Interviewer: The target is TusD, a subunit of a sulfurtransferase complex from Gammaproteobacteria: MKVLVIVNHAPWGGTLGLTALRLSRAMAADGLQLAAVFFREEGVYQCQPGRTSDAGTPDLATAWGELARECGVPLLLCSSASQRRLPSPPANDFREAGLAEVFELMEGCDRVVSF

The starting design is an 84-residue minibinder: SSSEEEEEDAAEFFASLEKIREKVKNFEGKDDEELEVDGRPVIAKKIAGQVITVIIMNKDASDATLMKVINKVAKEEAEEEADN

This is the structural model for those sequences.
Amino acid sequence: MKVLVIVNHAPWGGTLGLTALRLSRAMAADGLQLAAVFFREEGVYQCQPGRTSDAGTPDLATAWGELARECGVPLLLCSSASQRRLPSPPANDFREAGLAEVFELMEGCDRVVSF
Amino acid sequence: SSSEEEEEDAAEFFASLEKIREKVKNFEGKDDEELEVDGRPVIAKKIAGQVITVIIMNKDASDATLMKVINKVAKEEAEEEADN
Repeated sequence: MKVLVIVNHAPWGGTLGLTALRLSRAMAADGLQLAAVFFREEGVYQCQPGRTSDAGTPDLATAWGELARECGVPLLLCSSASQRRLPSPPANDFREAGLAEVFELMEGCDRVVSF
Repeated sequence: SSSEEEEEDAAEFFASLEKIREKVKNFEGKDDEELEVDGRPVIAKKIAGQVITVIIMNKDASDATLMKVINKVAKEEAEEEADN
């Protein structure tokens, strides 16, 4: 089973970012293949350290990076959203990707899970 | 840029994704809701009061393992809410 994850929501204002992280970790732990995690719209803010709003909640950007390194999962930011919303190119484990590249990855997947 | 055909296919998929997100934003069901958008089967599921979607790209693949993982995470998040 090969899955592509889409994250549309910011790391604040709700729990979908944390849920997406937890589910991505659980899928990888159960032997599902993650083709990538694709962050679009406000989801591009997931790449910014220190943006988690709740005390006691792990820093989501750091946790995504751990998933990427431990499981070999690419972390992709929508290029247009990243350029509009972020002050500088992403650092660390995230990189920009265009919609055509991401769609090509999706064609090889069995499921797309959107948050 | 890649070929025009690939860019058009990508644009069509993400337009479909926006239709899916619009259709499910008012989802009030207790159980999973199955729907179809632009020929794609989709499952809407509620986790901790928020809706996620599963878009079926390969109809021959079984959902059993993916749904088991989704339900496990949903249960854990519900239990964390009850403990607070």

Where do they meet?

Designer: The binder's third strand pairs with the target's strand around V112 and S114. Its first helix lies against the target's R40, L99, F103 and M106, and its second runs along the target's T19 to D30. All structures and binding outcomes here are computed, not measured.

Interviewer: Take the starting design as the reference. The first variant swaps E to K at position 6, near the target's like-charged E104, and T to F at position 53, which pairs backbones with the target's S114. Is it predicted to bind better?

Designer: Yes, and it becomes the reference. F53 keeps the pairing and rests against S114, while K6 only grazes the target's E107. Added packing or relieved repulsion could be responsible.

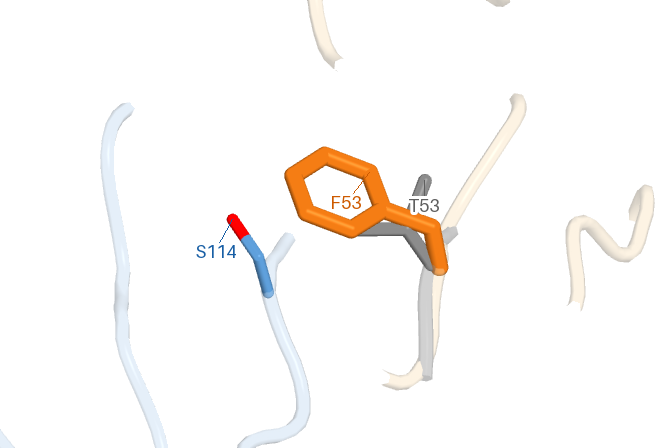
T to F at position 53 by the target's S114, with the old side chain gray, the new one orange and target residues blue. Dashes in these pictures mark polar contacts in a single prediction; only those that persist from model to model count as bonds in the text.

Interviewer: Next come A to G at position 48, in a loop without steady target contact, and D to N at position 63, which salt-bridges the target's R111. Is affinity intact?

Designer: Yes, predicted affinity holds, and the reference stays. G48 makes no lasting contact either. N63 hydrogen-bonds to R111, so a neutral partner seems sufficient.

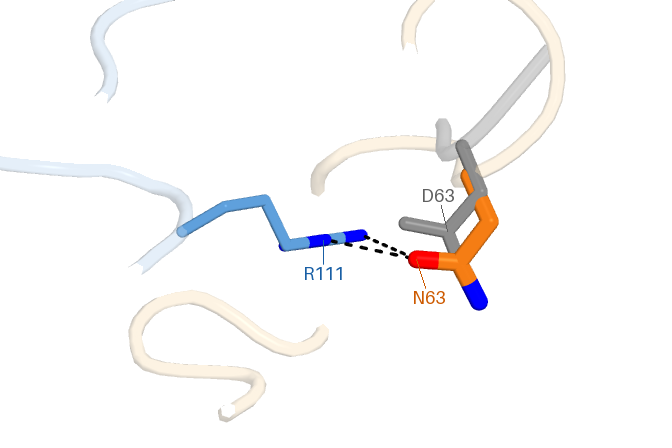
D to N at position 63, with the target's R111.

Interviewer: In the second helix, T to D at position 65 and E to L at position 80 replace a contact with the target's L32 and a salt bridge to its R22. Is binding retained, exceeded or reduced?

Designer: Retained, in the prediction, so neither swap is adopted. Both new side chains only brush those partners, suggesting that these contacts contribute little.

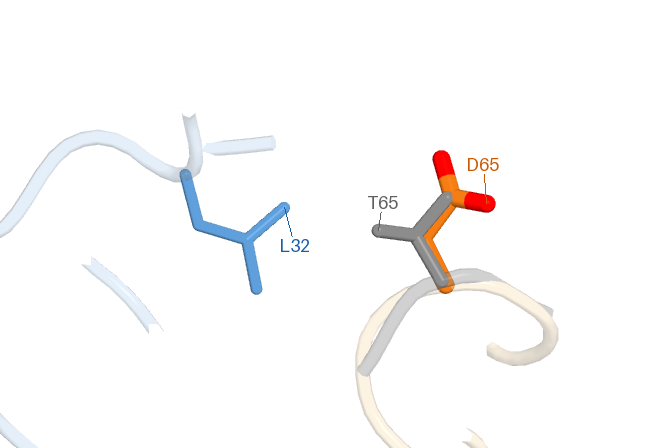
T to D at position 65, with the target's L32.

Interviewer: Consider I to L at position 47, against the target's T19, and Q to K at position 50, which hydrogen-bonds to its T15 and touches L16. A better binder?

Designer: No, it is predicted comparable, and the reference stands. L47 still meets T19. K50 keeps glutamine's contacts and adds a hydrogen bond to T19, so another long polar side chain apparently serves.

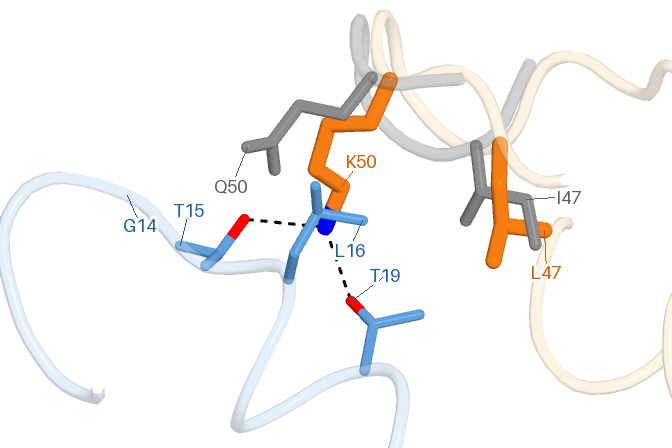
Q to K at position 50 and I to L at position 47, with the target's T15, L16 and T19.

Interviewer: Now I to L at position 47 comes with F to Y at position 53, the ring on the target's S114. Does affinity hold?

Designer: No, predicted affinity drops. L47 keeps its contact, and Y53 even adds a hydrogen bond to S114. Since L47 is tolerated in the previous variant, suspicion falls on tyrosine, whose hydroxyl may cost more to strip of water than the bond repays.

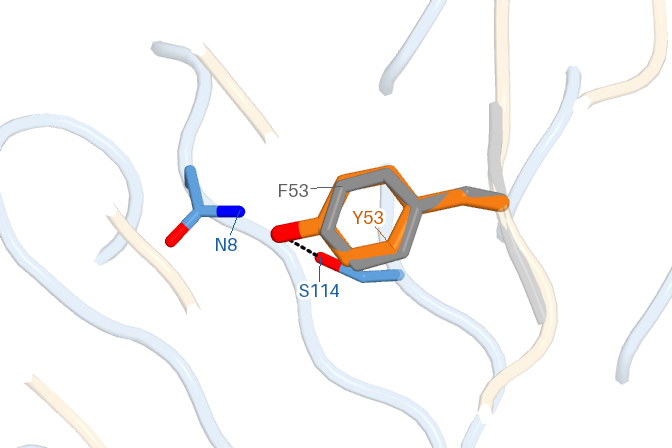
F to Y at position 53, with the target's N8 and S114.

Interviewer: Try E to K at position 18, L to Y at position 66 and E to Q at position 80. The glutamates salt-bridge the target's R40 and R22 respectively, and the leucine touches its M27, L32 and R111. How does binding compare?

Designer: It is predicted to fall short. K18 loses steady contact, Y66 trades the target's M27 and L32 for M1, and Q80 hydrogen-bonds to R22. With leucine already tolerated at 80, the other two swaps are likelier causes.

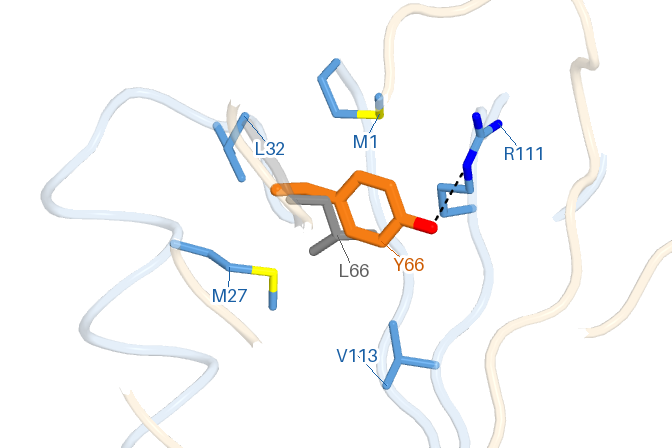
L to Y at position 66, with the target's M1, M27, L32 and R111.

Interviewer: What about E to F at position 18, I to Y at position 55 and E to R at position 77? E18 pairs with the target's R40, I55 lies along its V112, and E77 bonds to its T19 and R22. Is that better?

Designer: No, it is predicted worse. F18 touches R40 without a salt bridge, and Y55 extends to the target's S114. R77 hydrogen-bonds to the target's T15 and T19 but brings positive charge near R22. Poorer charge matching is a plausible cause.

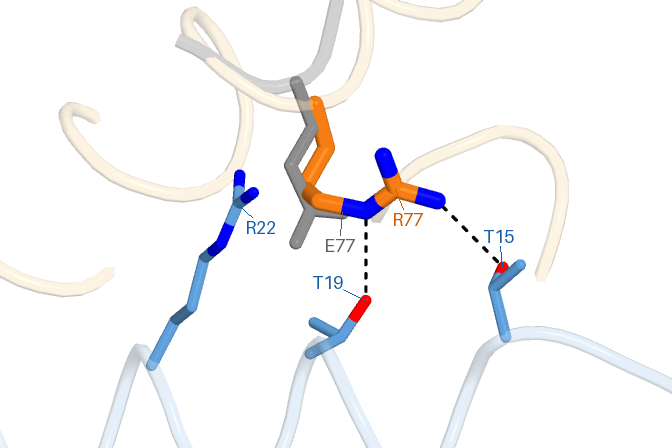
E to R at position 77, with the target's T15, T19 and R22.

Interviewer: Then come F to Y at position 53 and I to Y at position 55, on the target's S114 and V112, plus S to Y at position 62, skimming its M1 and R111. Is affinity preserved?

Designer: No, predicted affinity drops sharply. The backbone pairing survives, but Y53 no longer packs against S114, Y55 reaches that serine, and Y62 remains peripheral. The binder's D63 also loses its bridge to R111. Two tyrosines on one face of the strand may crowd each other.

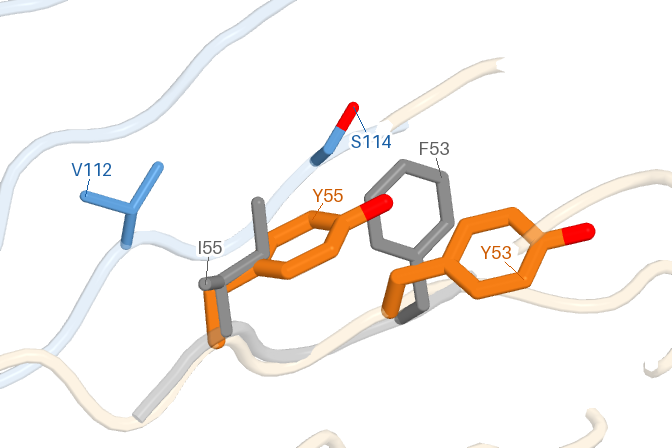
I to Y at position 55 and F to Y at position 53, with the target's V112 and S114.

Interviewer: Take R to W at position 21, which touches the target's N8 and bridges its E41, with I to E at position 56, against its R111. Where does binding land?

Designer: Below the reference, by prediction. W21 moves to the target's H9, giving up E41. E56 gains a salt bridge to R111, but the binder's V54 loses the target's R111 and V113. The new charge pair seemingly cannot offset those losses.

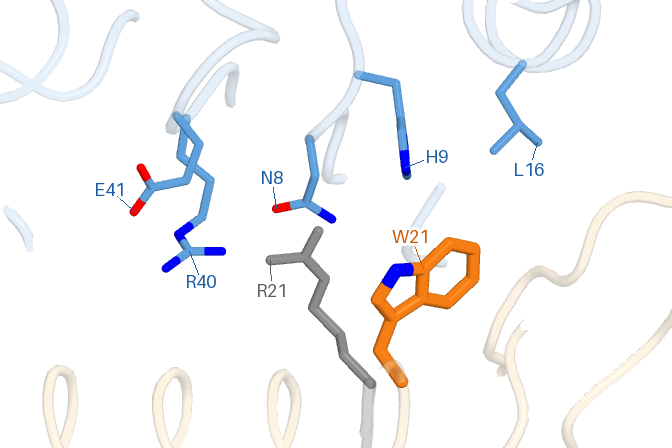
R to W at position 21, with the target's N8, H9, R40 and E41.

Interviewer: Next are F to M at position 14, R to K at position 21 and E to P at position 77. F14 nestles among the target's F38, R40, L99 and M106, R21 meets its N8 and E41, and E77 its T19 and R22. Does this bind better?

Designer: No, the prediction is worse. M14 loses F38 and M106, K21 keeps E41 but not N8, and P77 hardly reaches R22. Methionine probably underfills the hydrophobic patch, and proline may disturb the helix.

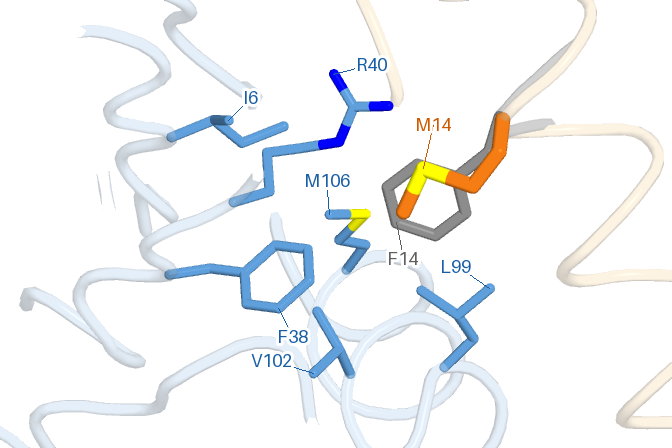
F to M at position 14, with the target's F38, R40, L99 and M106.

Interviewer: Suppose we swap F to H at position 53, on the target's S114, and L to I at position 66, against its M27, L32 and R111. Does affinity survive?

Designer: Predicted affinity falls. H53 keeps only the backbone pairing, whereas I66 keeps leucine's partners and adds the target's V3. As with tyrosine, a more polar ring at 53 looks unfavorable, though isoleucine could share the blame.

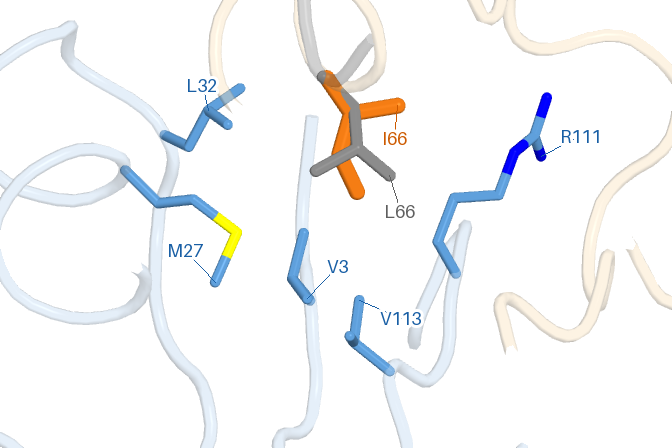
L to I at position 66, with the target's V3, M27, L32 and R111.

Interviewer: Now V to T at position 69, touching the target's A26, M27 and D30, and I to T at position 70, touching its L23. Is binding kept, raised or lowered?

Designer: Kept, according to the prediction, so the reference is unchanged. T69 hydrogen-bonds to D30, which also gains a salt bridge from the binder's K72, and T70 still meets L23. Threonine's branched shape probably preserves the packing.

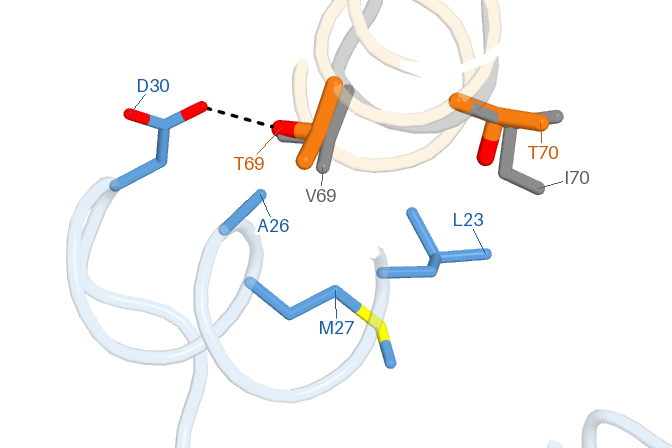
V to T at position 69 and I to T at position 70, with the target's L23, A26, M27 and D30.

Interviewer: Consider R to L at position 21, I to V at position 52 and E to D at position 77. R21 meets the target's N8 and E41, I52 its F115, and E77 its T19 and R22. Is this an improvement?

Designer: No, it is predicted worse. L21 makes only glancing contacts, V52 shifts from F115 to the target's L16 and T19, and D77 keeps R22 but loses T19. The shorter side chains may simply lack reach.

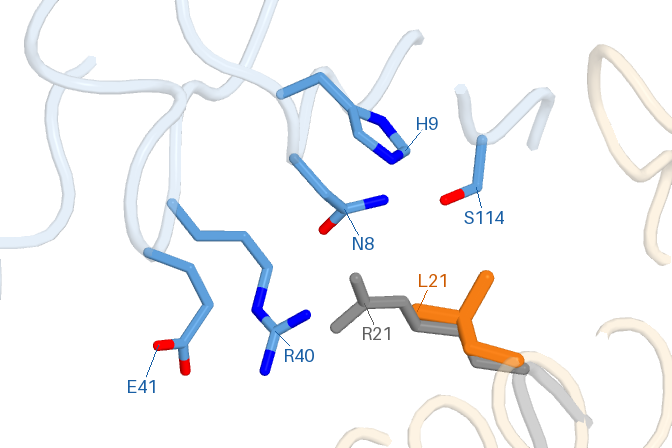
R to L at position 21, with the target's N8, R40, E41 and S114.

Interviewer: With E to M at position 7, grazing the target's A100, and Q to S at position 50, on its T15 and L16, is affinity intact?

Designer: Yes, it is predicted intact, and the reference remains. M7 settles against A100, while S50 keeps L16 but drops the T15 hydrogen bond. Either both changes matter little or they cancel.

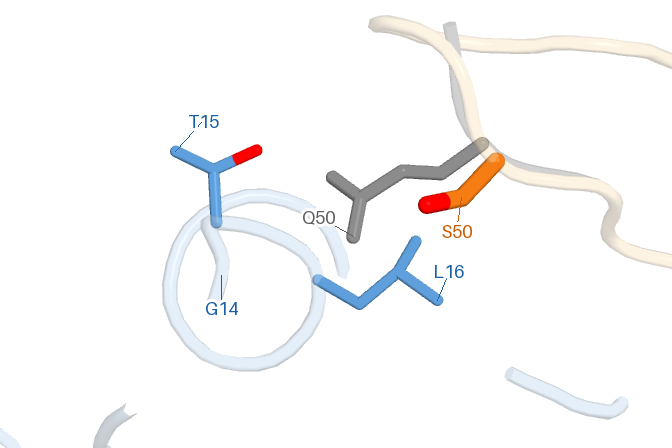
Q to S at position 50, with the target's T15 and L16.

Interviewer: Try D to K at position 9, F to E at position 13 and I to W at position 52. D9 touches the target's F103, F13 its F103 and M106, and I52 its F115. How does this compare?

Designer: Predicted binding falls short. All those contacts persist, and W52 adds the target's L16, L23 and V113. However, E13 puts a charge against hydrophobic side chains, which is probably costly, and tryptophan may be too bulky.

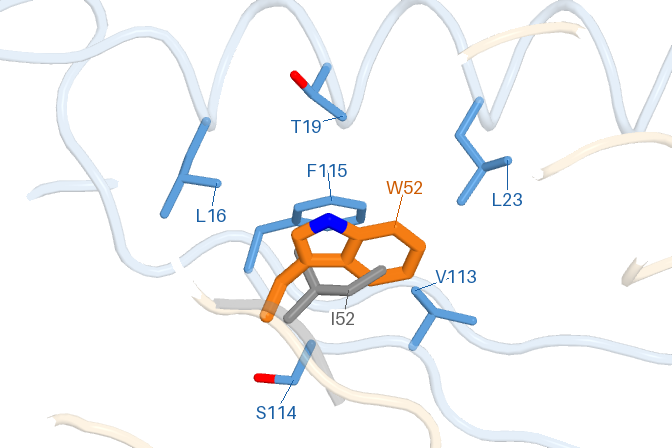
I to W at position 52, with the target's L16, L23, V113 and F115.

Interviewer: Next come A to K at position 61, in the loop by the target's D110 and R111, and E to M at position 77, bonded to its T19 and R22. A better binder?

Designer: Yes, predicted better, and this is the new reference. K61 keeps alanine's contacts and adds a salt bridge to D110. M77 rests on T19, while the binder's E76 takes up R22. The added charge pair may help, as may that handover, but neither swap is isolated.

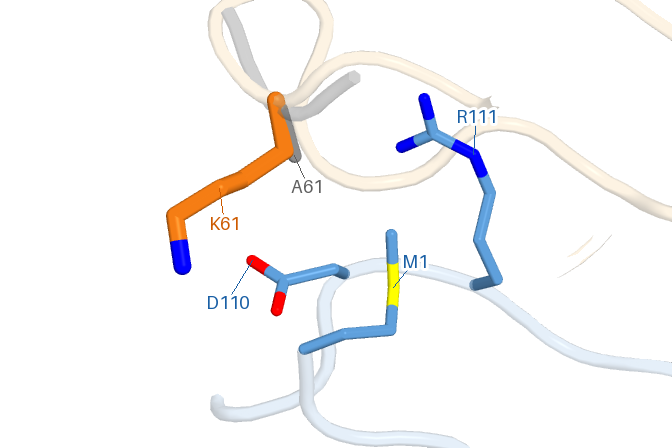
A to K at position 61, with the target's D110 and R111.

Interviewer: Now A to V at position 44, without steady target contact, joins D to N at position 63, bridging the target's R111, and V to T at position 69, on its A26, M27 and D30. Does affinity stay level?

Designer: No, predicted affinity rises, making this the reference. N63 hydrogen-bonds to R111, T69 and the binder's K72 engage D30, and V44 stays off the target. N63 and T69 each appear earlier in comparable variants, so the contacts don't explain the gain. Valine might stabilize the binder's second strand.

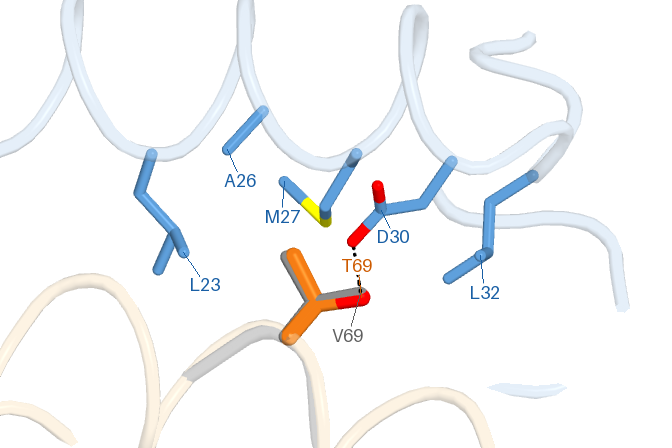
V to T at position 69, with the target's A26, M27 and D30.

Interviewer: Take L to M at position 17, against the target's I6 and R40, and Q to E at position 50, now hydrogen-bonded to its T15, T19 and L16 backbone. Does binding match, exceed or trail the reference?

Designer: It trails in the prediction. M17 keeps its partners, but E50 only touches L16, and the binder's I55 loses its packing against the target's V112. Since serine is tolerated earlier without the T15 bond, the negative charge may matter too.

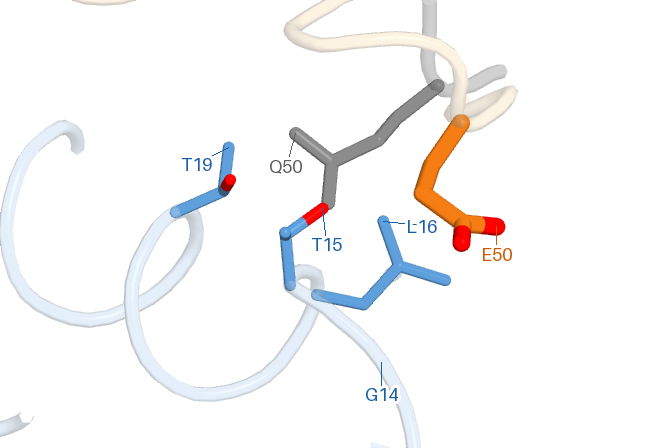
Q to E at position 50, with the target's T15, L16 and T19.

Interviewer: Which design is best overall?

Designer: The one carrying K6, V44, F53, K61, N63, T69 and M77. It is predicted to bind far better than the start, with a confidently modelled interface where K6 now salt-bridges the target's E104.

Its sequence is: SSSEEKEEDAAEFFASLEKIREKVKNFEGKDDEELEVDGRPVIVKKIAGQVIFVIIMNKDKSNATLMKTINKVAKEMAEEEADN

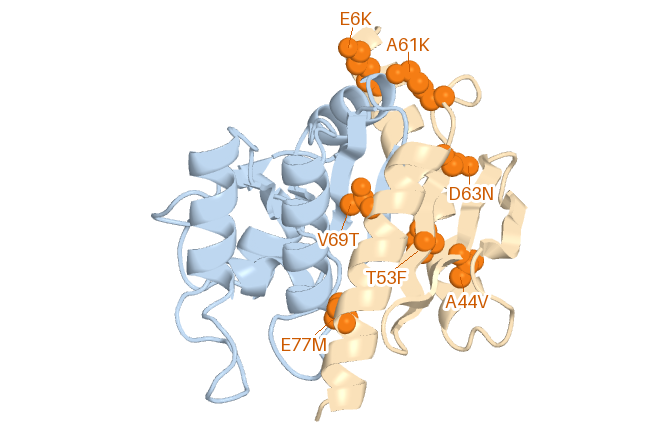
The whole final complex, with the target pale blue, the binder pale orange and side chains that differ from the start as orange spheres.

Interviewer: What does this target want from a binder?

Designer: The predictions favor backbone pairing from binder positions 53 to 58 along the target's D110 to S114, with phenylalanine at 53 and isoleucine at 52 and 55. They favor phenylalanines at 13 and 14 against the target's hydrophobic patch around L99, F103 and M106, and leucine at 66 against its M27 and L32.

Around that core, they favor matching polar partners: the binder's K6 for the target's E104, E18 for R40, K61 for D110, and T69 and K72 for D30. Arginine appears suited to 21, and methionine to 77 when a nearby glutamate serves the target's R22. Positions 65 and 80 look permissive.

Most swaps come in groups, so the cautions are inferences. The predictions argue against polar rings at 53, tyrosine at 55 or 66, charge at 13, glutamate at 50, and arginine or proline at 77.